# Fitting a helical minibinder to the ribonuclease P protein

The starting design is an 81-residue minibinder that lies against the protein component of ribonuclease P from Actinomycetota.

Target: MVSLIGRIHLRHDFRRLRREGRTVRRGPLSLIHCPTGSSVRFAYAIPRIVGPAVVRNRVRRRLRAILNELDRQPGGIAPGDYLVRVSQDVAASSYAELEQCLSDAIIAVANHSPFPPKKQLSDEENTS

Starting design: SEREMLEILREILERIEAEEDLEEAFSDLLMYWLEYFERLDENPEGADGESYREIIDMIEEMKEIAGRKMDEEEDEEDADQ

Computed backbone of the complex, before any changes:
């Protein structure tokens, strides 16, 4: 399976995200988004107060799995750089609760993006 | 304190250089990066501002190193195909 969700790791991109990003909060999730025209990249900020490393790694894997599934749906995820920040309460959330919160946050930031979400990258028919 | 933070960063750098738990190291760096910018934003001209900027710069460099190592791991897996 080829994932189209990339990583953010350059200082300039993180500084732009902090300076210019729009923040949406849903449950234990805070999503910061800075629109771009072409790629979808994520970073995950999971504070140590959430729990030991095994708990934090599980949270990260669940968030990534949810995002990969959302990226496969029609419309996908709006292009841009994203930072997912979680609160202490995230470990008590069920997978379904996190999925709903993250989906709602993604939809909310897309409504403010000047770039429409890209379609899935399979060769579906042109709908322009 | 600055001394305590430098010890923490040294430990994280050792994990990055050993290529151990790169995803966790990156997440830790990102959390500290956010915390230090929040401190700087609250009092940008305070006595500790220069120290905070120096710590932020170090964290940013370490995040770039970890990110490149994670990309290299993915490229090596693909290149062997």
């Amino acid at each position: 399976m080829v994932s189209l969700i990339g990583r953010i790791h350059l200082r300039h991109d993180f500084r732009r995200l902090r300076r210019e990003g729009r923040t949406v909060r849903r449950g234990p999730l805070s999503l910061i988004h800075c629109p771009t025209g072409s790629s979808v990249r994520f970073a995950y900020a999971i504070p140590r107060i959430v729990g030991p490393a095994v708990v934090r790694n599980r949270v990260r894997r669940r968030l990534r799995a949810i995002l990969n599934e959302l990226d496969r749906q029609p419309g996908g995820i709006a292009p841009g750089d994203y930072l997912v920040r979680v609160s202490q309460d995230v470990a008590a959330s069920s997978y379904a609760e996190l999925e709903q919160c993250l989906s709602d946050a993604i939809i909310a930031v897309a409504n403010h993006s000047p770039f429409p979400p890209k379609k899935q990258l399979s060769d579906e028919e042109n709908t322009s | 304190s600055e001394r305590e933070m430098l010890e923490i960063l040294r430990e994280i750098l050792e994990r990055i250089e050993a290529e151990e738990d790169l995803e966790e190291a990156f997440s830790d760096l990102l959390m500290y990066w956010l915390e230090y910018f929040e401190r700087l934003d609250e009092n940008p001209e305070g006595a500790d501002g220069e120290s905070y900027r120096e710590i932020i710069d170090m964290i940013e460099e370490m995040k770039e190193i970890a990110g490149r190592k994670m990309d290299e791991e993915e490229d090596e897996e693909d290149a062997d195909q």

Binder helix 2 rests on the target's strands and a neighbouring helix, helix 3 runs alongside, and acidic side chains on both meet target arginines. All structures and binding effects here are computed, not measured.

Each candidate carries one or more swaps and is compared with the template, the best design so far. Residues belong to the binder unless marked as the target's.

## Helix 2 and the target's strands

What does S27E/L30F/M31T do in the middle of helix 2?

Prediction: Computed binding goes down sharply, and no reliable pose emerges. In the template, S27 hydrogen-bonds to the backbone of target Y44 and I46, while L30 and M31 pack around target A45. Larger side chains at 27 and 30 may crowd this patch, but the swaps cannot be judged separately.

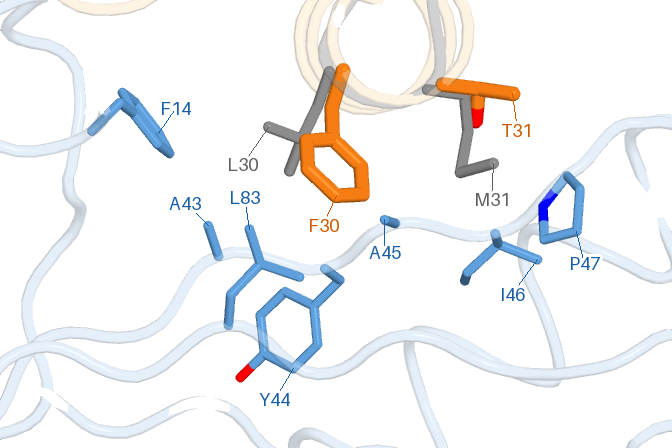
L30F/M31T overlaid on the template pose near target F14, A45 and I46, with old side chains gray, new ones orange and target residues blue. Only one of the repeated predictions is pictured each time, with dashes for its possible hydrogen bonds; the description keeps to bonds found in a majority of the models.

How does E23Y fare, near the start of that helix?

Prediction: It ranks far worse, with no dependable placement. E23 forms a salt bridge with target R64, which neutral tyrosine cannot replace.

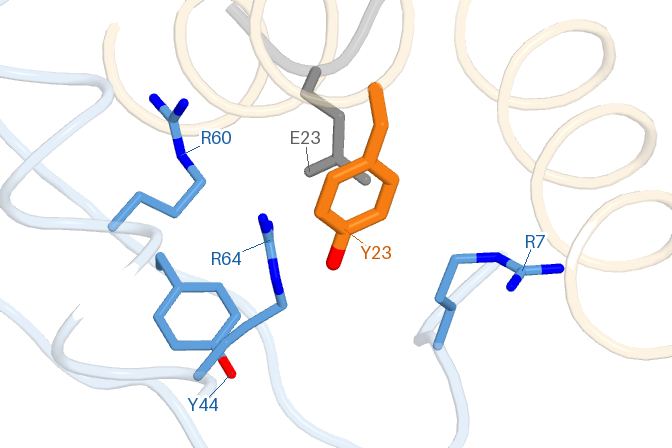
E23Y beside target R7, R60 and R64.

What about M31V alone?

Prediction: The modelled interface improves, and this becomes the template. Like methionine, valine packs against target A45, I46 and P47. Its shorter, less flexible side chain may fill the same spot more economically.

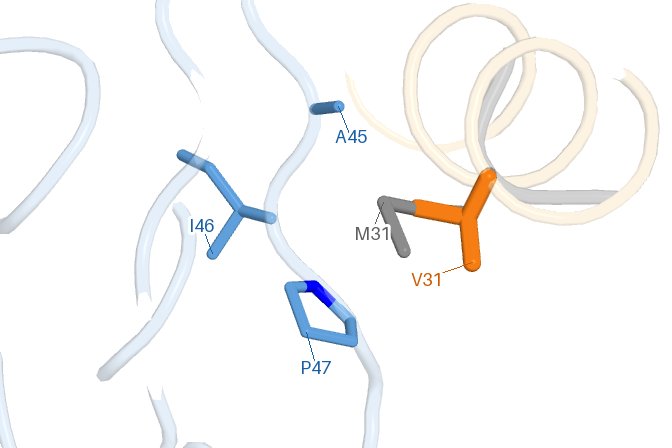
M31V with target A45, I46 and P47.

## Where helices 2 and 3 meet the target

What happens with E60Y in helix 3?

Prediction: The swap is predicted to diminish binding greatly. Tyrosine keeps the packing on target R11 and R15 and reaches target F14, but gives up the salt bridge to target R15. W33, F37 and D57 also lose that arginine, so the ring may disturb its neighbours.

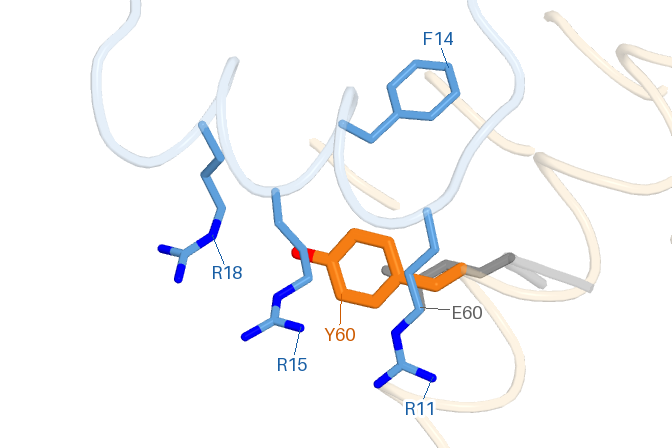
E60Y among target R11, F14 and R15.

How does S27W/L34Q affect helix 2?

Prediction: The modelled interface deteriorates severely, leaving the pose uncertain. Tryptophan probably cannot fit where serine bonds to the target backbone, and polar glutamine replaces a leucine packed against target L83 and R85. Either could be responsible.

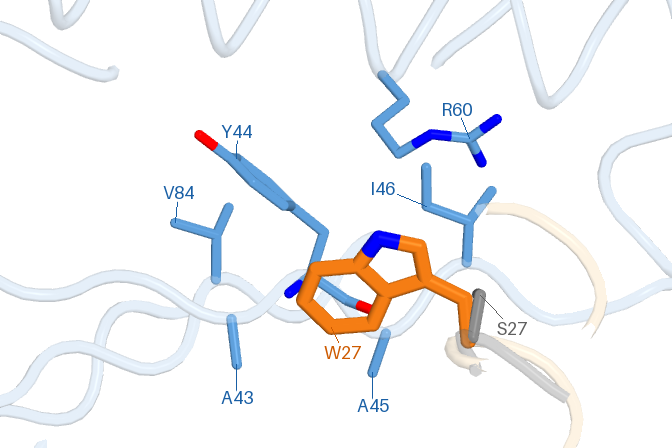
S27W superimposed on the template pose by target Y44, A45 and I46.

And W33R, on the same helix?

Prediction: Computed binding drops steeply, and the binder finds no clear position. W33 lies against target F14, R15 and R18. Arginine removes that broad aromatic surface and likely brings repulsion from the target's own arginines.

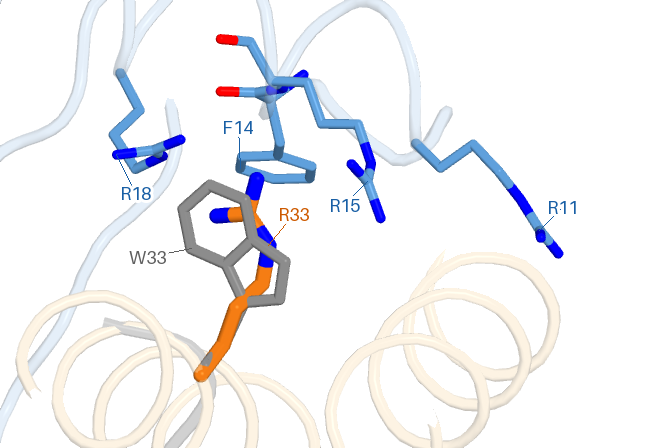
W33R laid onto the template pose near target F14, R15 and R18.

## The charged rim and nearby side chains

What comes of E24D/D57E, which shortens an acid in helix 2 and lengthens one in helix 3?

Prediction: The pair is predicted to boost binding and is carried forward. D24 retains the salt bridge to target R56, whereas E57 only grazes target R15, which D57 had bridged. Loop residue D21 gains a hydrogen bond to target N57, though binder R15 now approaches the like charge of target R56. Neither swap can be credited individually.

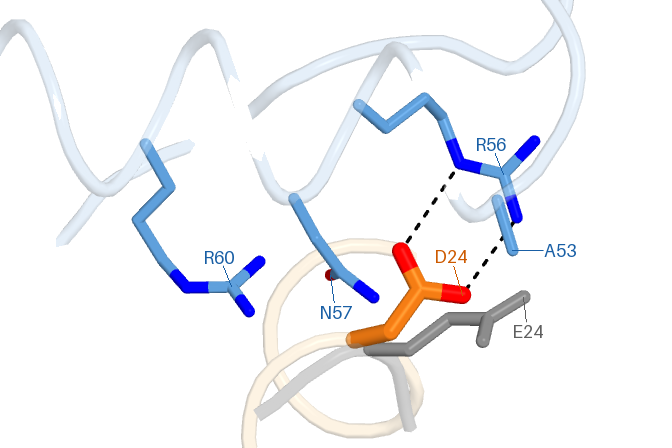
E24D near target R56, N57 and R60.

Where does R15S/S27N/F37Y, spanning helices 1 and 2, rank?

Prediction: It ranks worse. S15 removes a positive charge near target R48 and R56, but N27 bonds to the backbone of target I46 without reaching Y44. Y37 keeps target R18 and loses target R15. Elsewhere, D21 lets go of target N57 and E23 of target R7. These losses may outweigh any relief from repulsion.

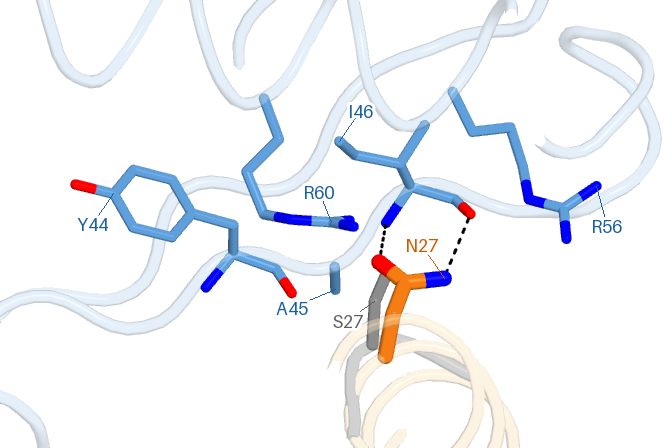
S27N beside target Y44, A45 and I46.

What is the effect of E35Y in helix 2?

Prediction: Computed binding is about the same, so the template stays. E35 only brushes target R85, and tyrosine makes no lasting contact, suggesting a peripheral position.

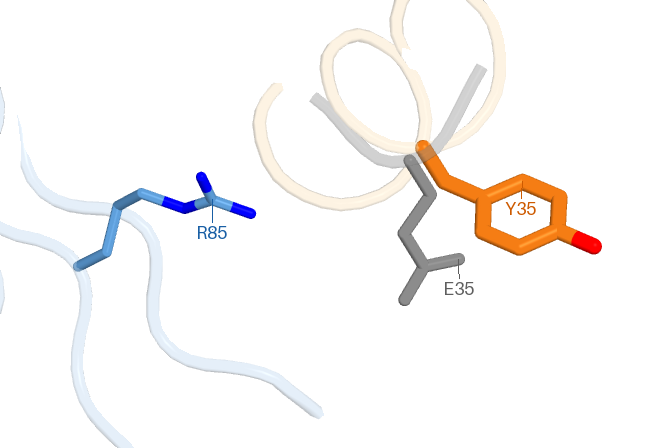
E35Y and target R85.

How does helix 3 respond to E61A/M70Q?

Prediction: The pair is predicted to destabilize the complex considerably. Glutamine still packs on target R7, as methionine did, and alanine loses only a faint touch on target R11. However, L30 comes away from target A43, A45 and L83, which suggests that the central helix sits differently.

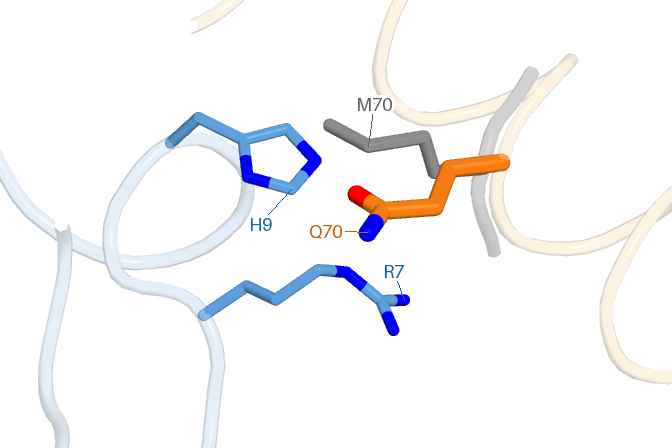
M70Q near target R7 and H9.

What does E60L do in the same helix?

Prediction: Computed binding goes down a long way, with no trustworthy pose. In this template E60 forms salt bridges with target R11 and R15. Leucine cannot, a loss that the otherwise unchanged surroundings apparently do not absorb.

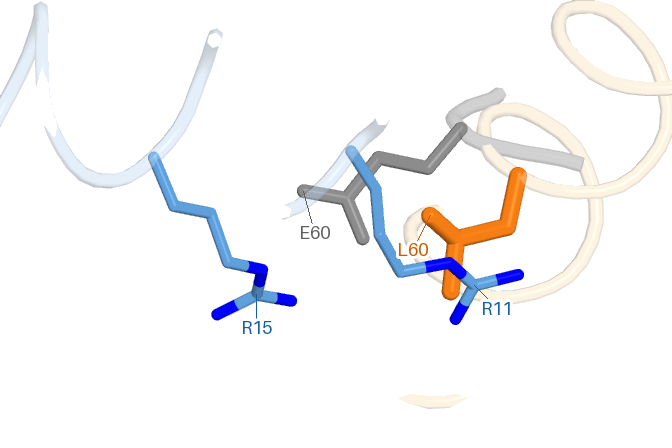
E60L overlaid on the template pose by target R11 and R15.

What about E23L/E38D, toward opposite ends of helix 2?

Prediction: This candidate ranks much worse and has no settled pose. E23 now bridges to target R7, R60 and R64, and leucine removes its charge, as tyrosine did. Aspartate may also fall short of target R85, the partner of E38.

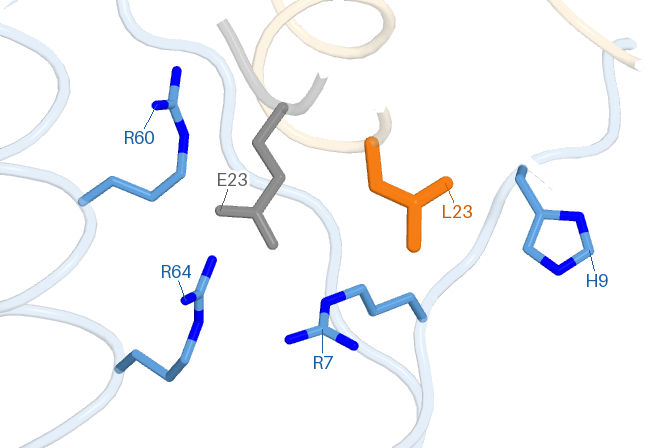
E23L among target R7, R60 and R64.

## The target's strand edge and its R7 loop

What happens in helix 2 with S27L alone?

Prediction: The modelled interface deteriorates badly, and its geometry is uncertain. Leucine adds bulk and has no hydroxyl for the backbone of target Y44 and I46. Together with the earlier swaps here, this points to a tight site suited to a small hydrogen-bonding residue.

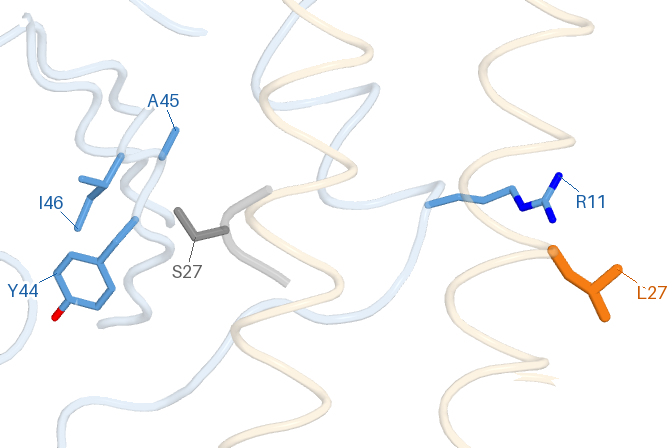
S27L superimposed on the template pose near target Y44, A45 and I46.

How does M70I fare, late in helix 3?

Prediction: It is predicted to diminish binding substantially. Methionine packs along target R7, while the shorter, branched isoleucine makes no steady contact, and a new salt bridge from E11 to target R48 does not compensate. Reach may matter, although glutamine kept the R7 contact in another poorly ranked candidate.

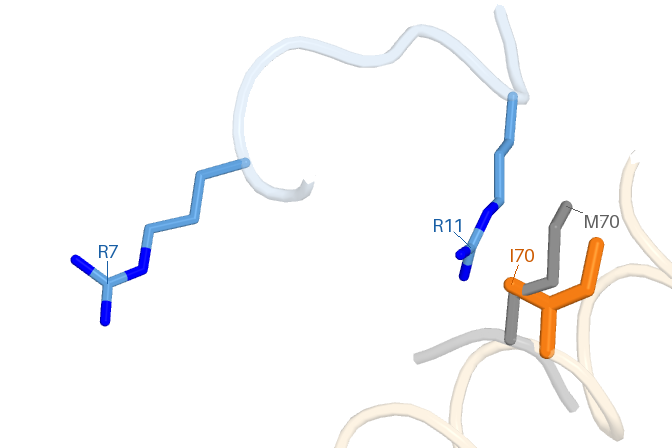
M70I with target R7 and R11.

## The binder's loop and the flanking helices

What does E20D/E60L/K63L do across the loop and helix 3?

Prediction: It ranks about level with the template, which is retained. Position 20 stays clear of the target. L60 trades salt bridges for packing on target R11, F14 and R15, L63 keeps lysine's contact with target F14, and E57 picks up a salt bridge to target R15. Since E60L alone ranks far worse, its companions evidently offset it, perhaps through the leucines forming a shared hydrophobic patch.

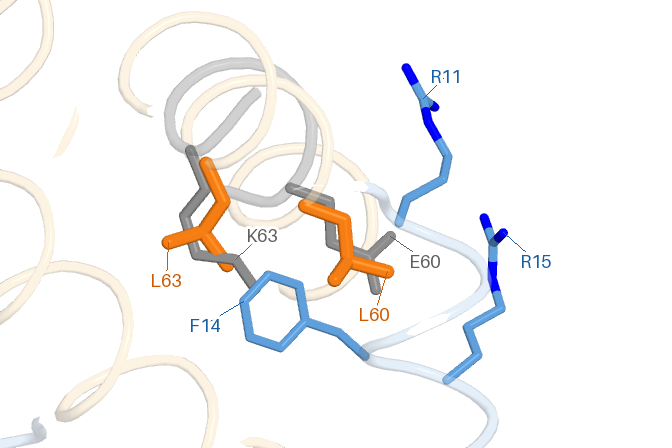
E60L/K63L against target R11, F14 and R15.

And D21Q, in the loop before helix 2?

Prediction: Computed binding is essentially unchanged, and the swap is not kept. Glutamine loses the hydrogen bond to target N57 and merely skims target A53, so that bond seems dispensable.

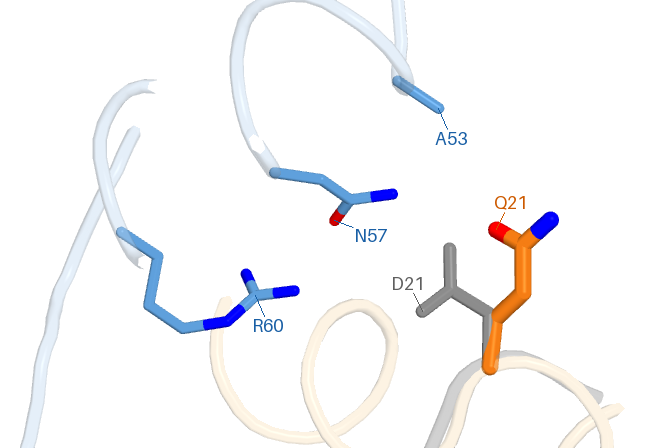
D21Q near target A53 and N57.

What follows from E61Q in helix 3?

Prediction: It is predicted to destabilize the complex strongly. The slight contact with target R11 disappears, and L30 again leaves target A43, A45 and L83, as in the candidate carrying E61A. The negative charge may help position the binder, but direct contacts do not explain so large an effect.

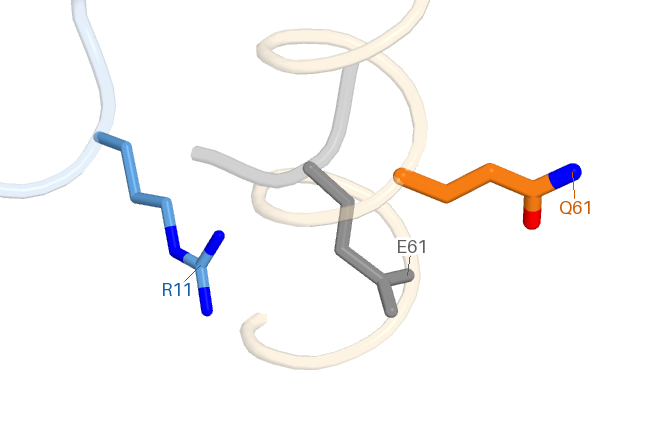
E61Q and target R11.

How does R15A/D21E/D24E, running from helix 1 into helix 2, compare?

Prediction: Computed binding falls heavily, and no convincing pose remains. Alanine removes a like charge near target R48 and R56, while the glutamates lengthen the acids that meet target N57 and R56. Both candidates lacking binder R15 rank worse, but neither isolates it, so the cause is unresolved.

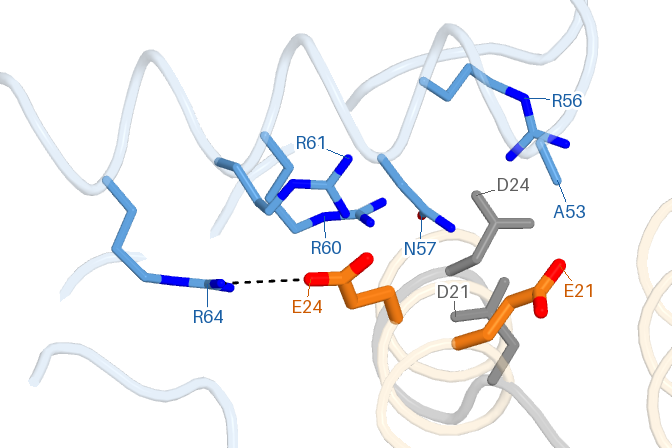
D21E/D24E near target R56, N57 and R60.

What results from F26H/F37N/D48A, in helices 2 and 3?

Prediction: The modelled interface improves, making this the template. Phenylalanine 26 packed on target F14, whereas histidine only lightly touches target I8 and F14. N37 keeps target R18 but loses target R15, and position 48 has no steady contact before or after. The contacts do not explain the gain.

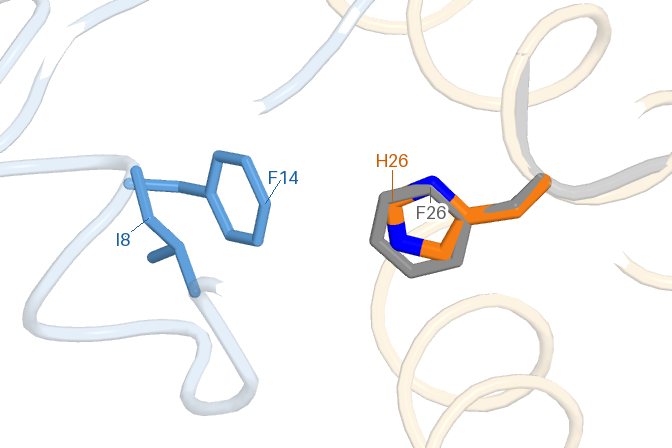
F26H beside target I8 and F14.

## What the target wants

The best design overall carries E24D/F26H/M31V/F37N/D48A/D57E. It ranks far better than the start and has a confidently predicted interface.

Final design: SEREMLEILREILERIEAEEDLEDAHSDLLVYWLEYNERLDENPEGAAGESYREIIEMIEEMKEIAGRKMDEEEDEEDADQ

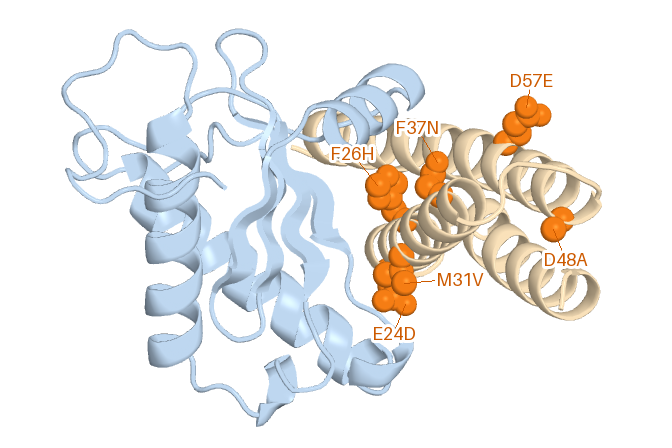
The final complex, with the target pale blue, the binder pale orange and side chains that differ from the start as orange spheres.

The predictions favor a compact centre on helix 2: serine at 27 for the backbone of target Y44 and I46, valine at 31 against target A45 to P47, and tryptophan at 33 across target F14, R15 and R18. L30 and L34 complete the packing, though neither was varied alone. Positions 26 and 37 need not be phenylalanine.

Around that centre, they favor acids facing the target's arginines: E23 for R7 and R64, D24 for R56, E38 for R85 and E60 for R15. D28, D41, E64, D71 and E74 also form salt bridges but are untested. Glutamate at 61 and methionine at 70 are worth keeping, while positions 21 and 35 tolerate the swaps tried.

The predictions argue against bulk at 27, positive charge at 33, and removing the acid at 23 or 61. Replacing E60 with a hydrophobic residue is tolerated only alongside other swaps, and brings no predicted gain.